Target, a VWA-like domain-containing protein from a Gammaproteobacteria bacterium: MIVAVDTSGSISETEIEQFISEIDAIKSLLRARITLLACDAGLAPDCPWVFESWDEFRLPGNIIGGGGTRFTPVFDWADMQDSAPDLLVYFTDADGPFPQQMPQYPVLWLVKGKTAVPWGQRVQLN

Starting minibinder, 66 residues: DRAAIRRLRRKIREKTGETRRWRRRFAAAYASGSPQAAELERIALFLEDILDLLQKTLGVVERQAQ

The two are predicted to dock like this:
Amino acid sequence: MIVAVDTSGSISETEIEQFISEIDAIKSLLRARITLLACDAGLAPDCPWVFESWDEFRLPGNIIGGGGTRFTPVFDWADMQDSAPDLLVYFTDADGPFPQQMPQYPVLWLVKGKTAVPWGQRVQLN
Amino acid sequence: DRAAIRRLRRKIREKTGETRRWRRRFAAAYASGSPQAAELERIALFLEDILDLLQKTLGVVERQAQ
Repeated sequence: MIVAVDTSGSISETEIEQFISEIDAIKSLLRARITLLACDAGLAPDCPWVFESWDEFRLPGNIIGGGGTRFTPVFDWADMQDSAPDLLVYFTDADGPFPQQMPQYPVLWLVKGKTAVPWGQRVQLN
Repeated sequence: DRAAIRRLRRKIREKTGETRRWRRRFAAAYASGSPQAAELERIALFLEDILDLLQKTLGVVERQAQ
């Protein structure tokens, strides 16, 4: 399971922490391994952070962001892995350029604000 | 995994009940003009968001188990 967080600065650290806490609960219910990615205009330099099924899922220390909004780097990273994720969850305000092609795995966009997503499933956050 | 599906369904039932209770509290506070209505609305909206996430996650897990 891949979890991606938009770190462009449009979403507060408090909102990100609340998201991480709720995904940790889902991780426990699924007994899932989580790979965390942080992305503004590109992937954060310390990506990925891996949380095994027995680890607590938590936000690492200060993640450097604020450099714009692109989603493609997350999907390019996922496409380079040996196997596709069974699920990708993306927390964002959806205010940036999207990959043109939908991936072959399910994507849940957790969207802060009212912007639509071009594909995948959308969960409204507020 | 059927065990994961059962755990998700149980969590969804619990969260559904919790969400309904907080919506009732918000509705009462709003109708009475209580200063607490805004905070109760925030709590209810957050719970609704979590319930939607759980339901969509369950849908993904169920499709993959087929």

The site combines a helical face of the target (Gln18 to Leu30) with strand residues such as Leu108, Leu110 and Val123, bordered by loop residues Arg31, Asp86 and Pro106. The binder's first helix lies against target Leu29 and Leu30, while its second runs across both helix and strands. Every structure and binding outcome here comes from computation, not experiment.

## Trial 1: Lys56Val, Gln64Tyr

The Lys56Val, Gln64Tyr variant gives a large loss of predicted affinity against the starting design. Binder Lys56 rests on target Leu108 and hydrogen bonds to the Arg122 backbone, while Gln64 bonds to the Asp86 backbone. Valine cannot donate a side-chain hydrogen bond and tyrosine has a different reach, so either could be responsible. The variant cannot be placed reliably.

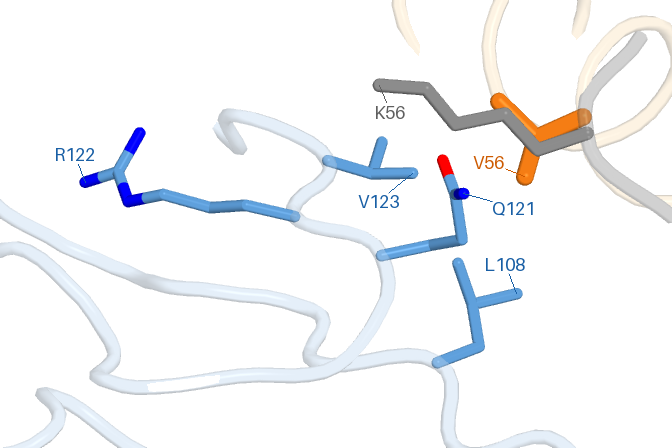
Lys56Val near target Leu108, Gln121, Arg122 and Val123, with the old side chain gray, the new one orange and target residues blue. Dashes in these pictures mark polar contacts in a single prediction; a bond that most other predictions lack is treated as absent in the text.

## Trial 2: Ile50Leu

Ile50Leu comes with a likely steep drop in affinity. Binder Ile50 sits against target Glu22, and with leucine no dependable binding mode emerges. The two side chains differ only in branching, so shape may matter, but that contact does not explain so large an effect.

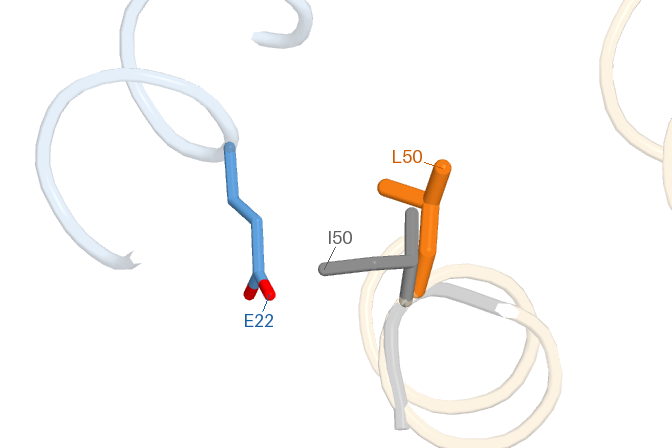
Ile50Leu beside target Glu22.

## Trial 3: Arg7Asp, Leu8Ala

Swapped into the current lead, Arg7Asp and Leu8Ala severely impair predicted binding. Binder Arg7 touches target Leu29 and hydrogen bonds to its backbone, while Leu8 covers Leu29 and Leu30. Aspartate should suit nearby target Arg31 better, but shortening both side chains probably sacrifices too much contact. The docking becomes uncertain.

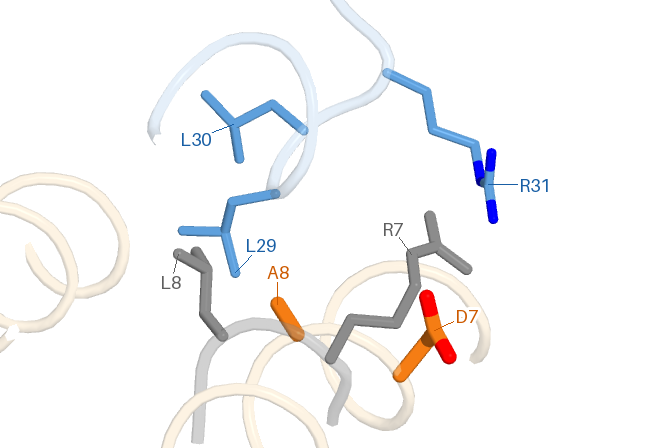
Arg7Asp and Leu8Ala by target Leu29, Leu30 and Arg31.

## Trial 4: Leu53Phe

Leu53Phe is expected to come out ahead of the current lead. Leucine at this position in the second helix reaches target Ile26 and Leu110. Phenylalanine keeps those and adds Phe19, Ile23, Val89, Leu108 and Val123, suggesting that the ring fills a hydrophobic pocket between helix and strands.

Elsewhere, binder Lys11 and Lys15 gain salt bridges to target Glu22, Leu8 loosens from Leu29 and Leu30, and Asp49 shifts from Leu125 to Gln124. This becomes the current lead.

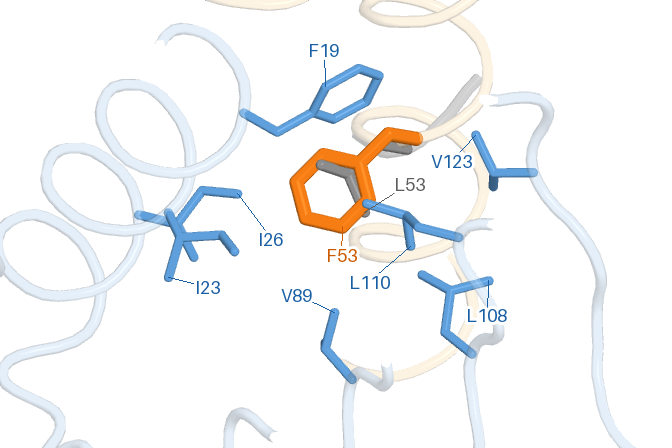
Leu53Phe among target Phe19, Ile23, Ile26, Val89, Leu108, Leu110 and Val123.

## Trial 5: Asp49Met

The Asp49Met mutation badly compromises predicted affinity. Binder Asp49 lies against target Gln124, and methionine extends to Phe19 and Leu125 as well. However, the binder loses its Lys11 salt bridge to Glu22, its Phe46 contact with Phe19 and its Thr57 contact with Ile26. The long side chain may gain local contact by unseating its neighbors.

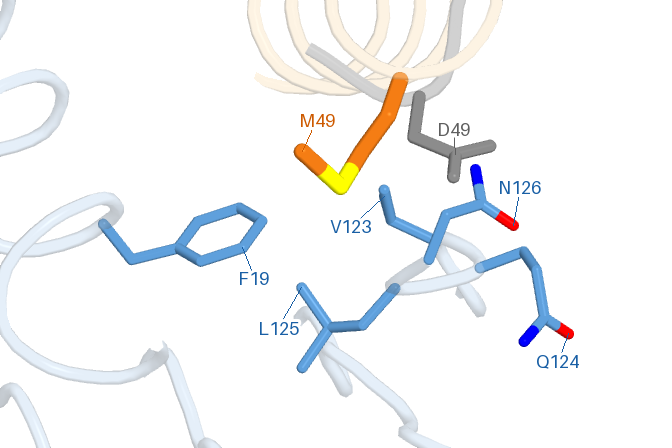
Asp49Met near target Phe19, Gln124 and Leu125.

## Trial 6: Asp49Leu

The Asp49Leu variant roughly matches the current lead in predicted affinity and is not kept. Leucine retains target Gln124 and adds Asn126, without methionine's losses elsewhere. Position 49 thus seems not to need a negative charge, nor to reject hydrophobic residues as such.

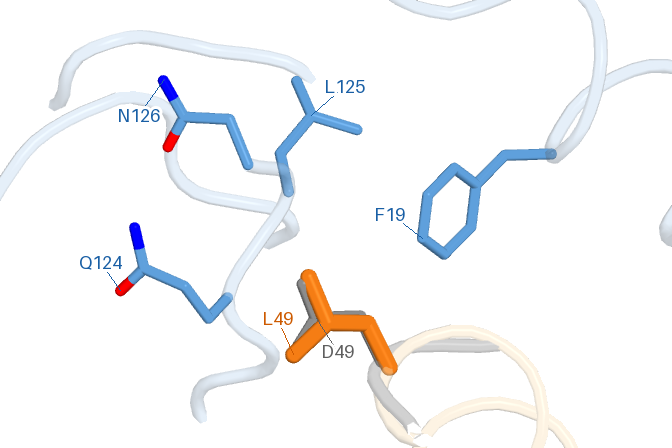
Asp49Leu near target Gln124, Leu125 and Asn126.

## Trial 7: Asp52Ile, Gln64His

Asp52Ile with Gln64His is flagged for a large predicted loss of affinity. Binder Asp52 only grazes target Arg122 and Val123, whereas Gln64 both touches Asp86 and bonds to its backbone. Histidine may miss that bond, or isoleucine may suit the helix less well. With no trustworthy model of the complex, the two cannot be separated.

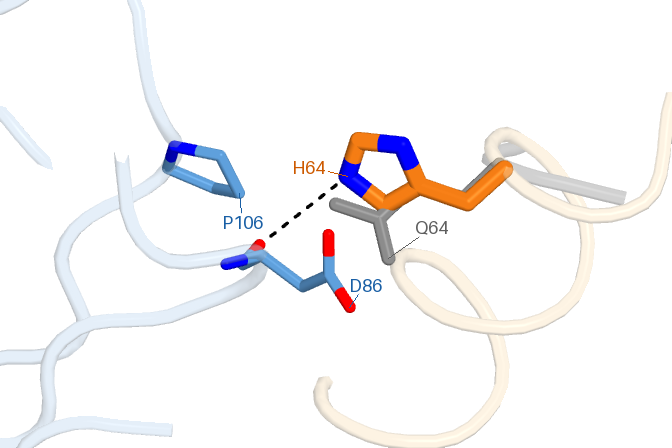
Gln64His beside target Asp86 and Pro106.

## Trial 8: Leu8Phe

Introduced into the current lead, Leu8Phe weakens modelled binding. Binder Leu8 now just brushes target Ile26 and Leu29, and phenylalanine makes firmer contact with Ile26. That does not explain the loss, though a ring may fit awkwardly at this spot on the first helix.

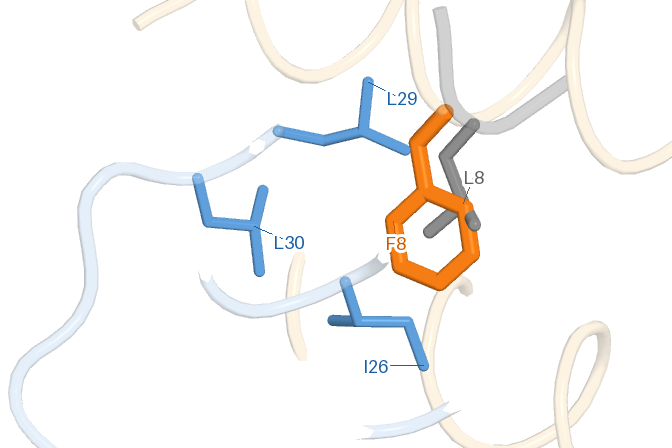
Leu8Phe facing target Ile26, Leu29 and Leu30.

## Trial 9: Leu54Asp

Leu54Asp should outperform the current lead, according to the prediction. Binder Leu54 contacts target Ile26, whereas aspartate sits against Glu22, a like-charge pairing that would normally be unfavorable. Meanwhile, binder Leu8 settles onto Ile26 and Phe53 adds Glu22. The benefit may therefore come from neighbors repacking around a smaller residue. Asp54 is carried forward.

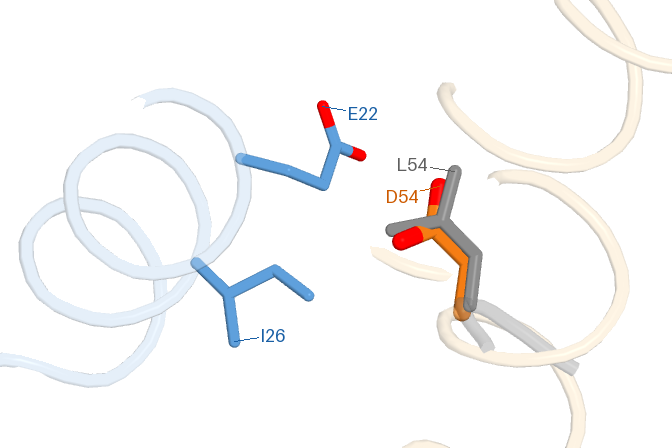
Leu54Asp near target Glu22 and Ile26.

## Trial 10: Lys11Leu, Ile50Met, Thr57Ile, Gln64Asn

Together, Lys11Leu, Ile50Met, Thr57Ile and Gln64Asn leave predicted affinity about unchanged. Binder Leu11 keeps target Leu29 but loses the Glu22 salt bridge, Asn64 falls short of the Asp86 hydrogen bond, and Phe53 loses Ile26. In exchange, Met50 adds Gln18 to its Phe19 and Glu22 contacts, and Ile57 adds Leu108 to Ile26. Gains and losses plausibly cancel, and none of these mutations is kept.

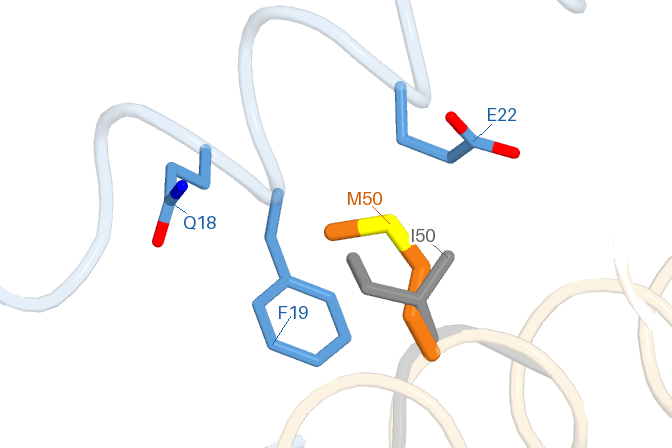
Ile50Met against target Gln18, Phe19 and Glu22.

## Trial 11: Phe53Leu, Val61Thr

The Phe53Leu, Val61Thr variant shows a major loss of predicted affinity and finds no convincing placement. It removes the binder's ring from the pocket and puts a hydroxyl where Val61 meets target Leu30. Trial 4 makes the ring the main suspect, although threonine may contribute.

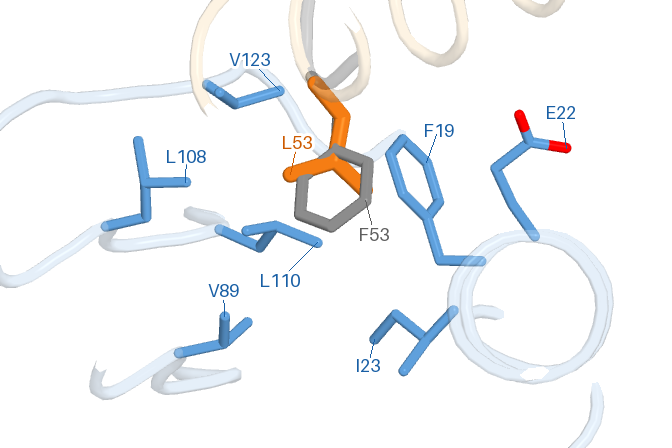
Phe53Leu, laid onto the earlier design's pose, near target Phe19, Ile23, Val89 and Leu110.

## Trial 12: Phe46Leu

Phe46Leu looks neutral for predicted affinity. Both side chains at this binder position lean on target Gln18, so an aromatic ring appears unnecessary here. The current lead keeps Phe46.

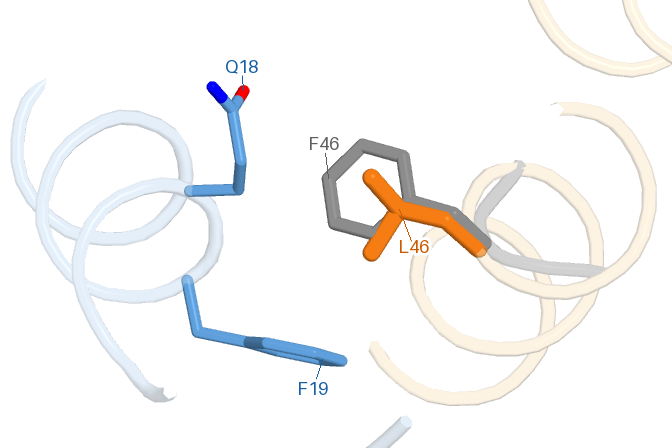
Phe46Leu beside target Gln18 and Phe19.

## Trial 13: Phe53Leu, Val61Ile

Placed in the current lead, Phe53Leu and Val61Ile sharply reduce predicted binding. Binder Leu53 retains only target Leu108 and Leu110 of the ring's many partners. Ile61 makes no lasting contact where valine touched Leu30, and binder Leu8 loses Ile26. An underfilled pocket is again the likeliest cause, though it is not isolated.

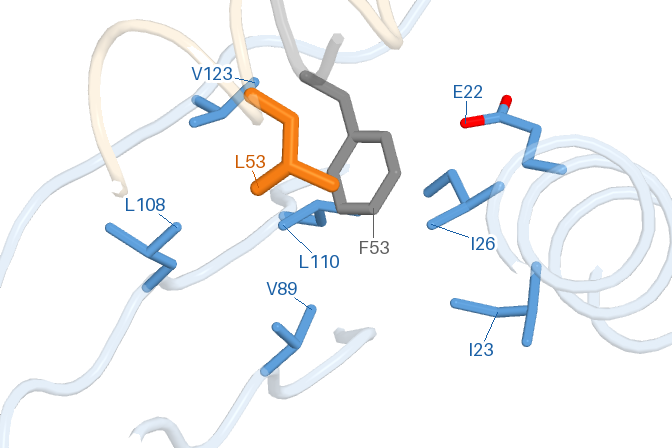
Phe53Leu among target Ile23, Ile26, Val89, Leu108 and Leu110.

## Trial 14: Ala4Gly, Lys11Arg

Ala4Gly with Lys11Arg is predicted to beat the current lead. Binder Ala4 rests on target Leu30, while glycine only skims Leu29 and Leu30. Arg11 keeps lysine's Glu22 salt bridge and Leu29 contact. Arginine's broader charged group might pair better with glutamate, but the contacts do not reveal which mutation helps. Both are kept.

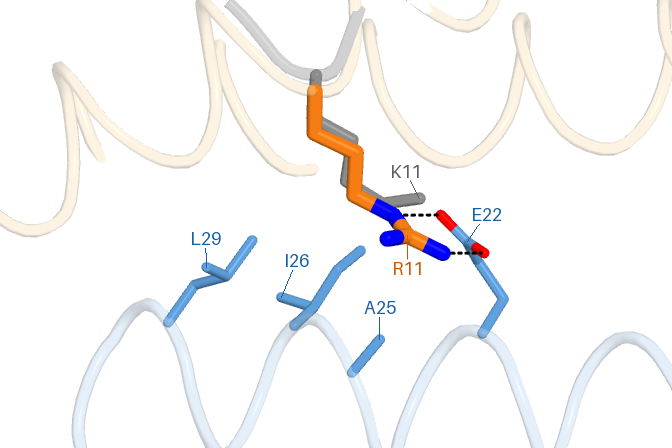
Lys11Arg near target Glu22, Ala25, Ile26 and Leu29.

## Trial 15: Ile50Thr, Phe53His, Val60Phe, Gln64His

The Ile50Thr, Phe53His, Val60Phe and Gln64His mutations greatly compromise predicted affinity, leaving no credible binding mode. Binder positions 50 and 53 become more polar around target Phe19. Phe60 adds bulk where valine meets Leu87 and Pro106, and His64 replaces the hydrogen bond partner of Asp86. Any of these could do harm.

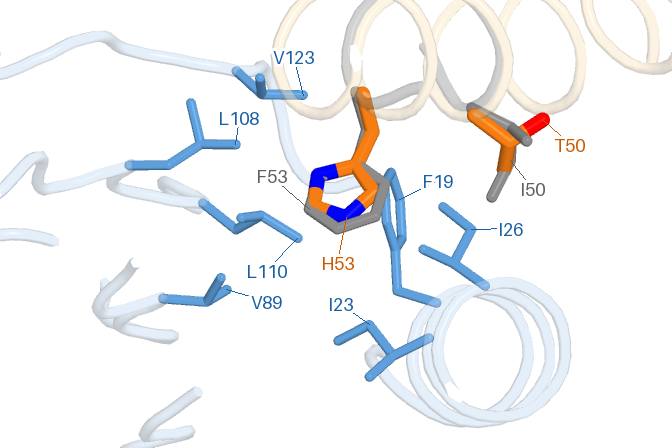
Phe53His and Ile50Thr, laid onto the earlier design's pose, near target Phe19, Ile23, Ile26 and Leu110.

## Trial 16: Asp1Ser, Phe46Leu, Asp49Ser, Thr57Val

The Asp1Ser, Phe46Leu, Asp49Ser, Thr57Val variant gains predicted affinity and becomes the current lead. Binder Ser49 hydrogen bonds to the backbone of target Gln124, where aspartate only made contact. Val57 trades threonine's Ile26 contact for Leu87, a natural partner for a nonpolar side chain. Leu46 keeps Gln18 but drops Phe19, and Ser1 gives up a faint contact with Arg31. Since Phe46Leu was neutral earlier, Ser49 and Val57 are plausible contributors, but neither is tested alone.

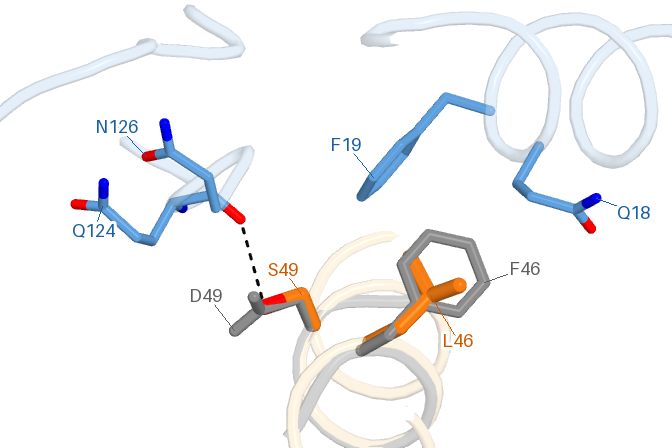
Asp49Ser and Phe46Leu near target Gln18, Phe19, Gln124 and Asn126.

## Trial 17: Leu8Met, Phe53Glu, Val60His, Gln64Leu

Leu8Met, Phe53Glu, Val60His and Gln64Leu signal a heavy loss of predicted affinity, and the binder's position becomes unreliable. Glu53 would bury a charge in the hydrophobic pocket, close to target Glu22. Leu64 cannot make the Asp86 hydrogen bond, His60 brings polarity to Leu87 and Pro106, and Met8 alters the residue touching Ile26. The charge is a strong suspect, but the effects are mixed together.

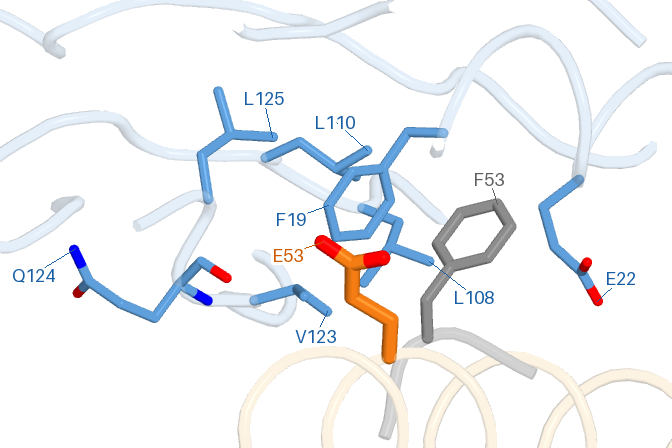
Phe53Glu, laid onto the earlier design's pose, near target Phe19, Glu22, Leu108 and Leu110.

## What this target wants

The best design comes from trial 16 and carries Asp1Ser, Ala4Gly, Lys11Arg, Phe46Leu, Asp49Ser, Leu53Phe, Leu54Asp and Thr57Val. Its interface is modelled with confidence, and its predicted binding is far better than that of the start.

Final sequence: SRAGIRRLRRRIREKTGETRRWRRRFAAAYASGSPQAAELERIALLLESILDFDQKVLGVVERQAQ

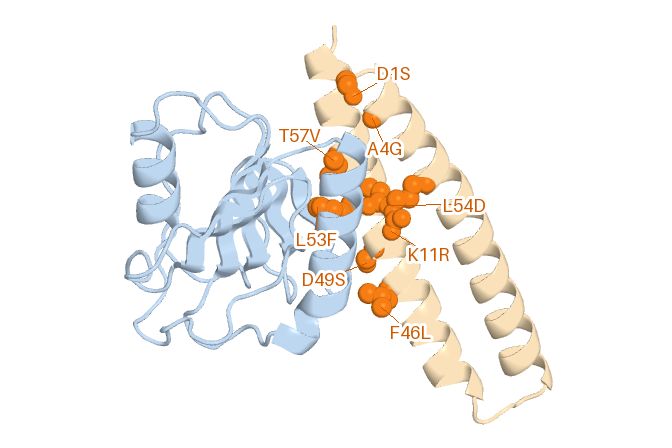
The final complex, with the target pale blue, the binder pale orange and side chains that differ from the start as orange spheres.

The predictions favor phenylalanine at binder position 53, filling the pocket lined by target Phe19, Ile23, Ile26, Val89, Leu108, Leu110 and Val123. Around it they favor aliphatic residues: Leu8 on target Ile26, Ile50 on Phe19 and Glu22, and Val57 and Val60 on Leu87. Position 54 does better with aspartate than leucine, despite the nearby target Glu22.

At the rim, the favored design places positive charges at 11 and 15 to pair with target Glu22. Binder Arg7, Ser49, Lys56 and Gln64 hydrogen bond to the target backbone at Leu29, Gln124, Arg122 and Asp86, respectively, although most evidence for these comes from combined mutations.

The predictions argue against methionine at 49, leucine at 50 and phenylalanine at 8, each tested alone. Every variant that swaps Phe53 for a smaller or more polar residue also fares far worse, so that ring is the first thing to preserve.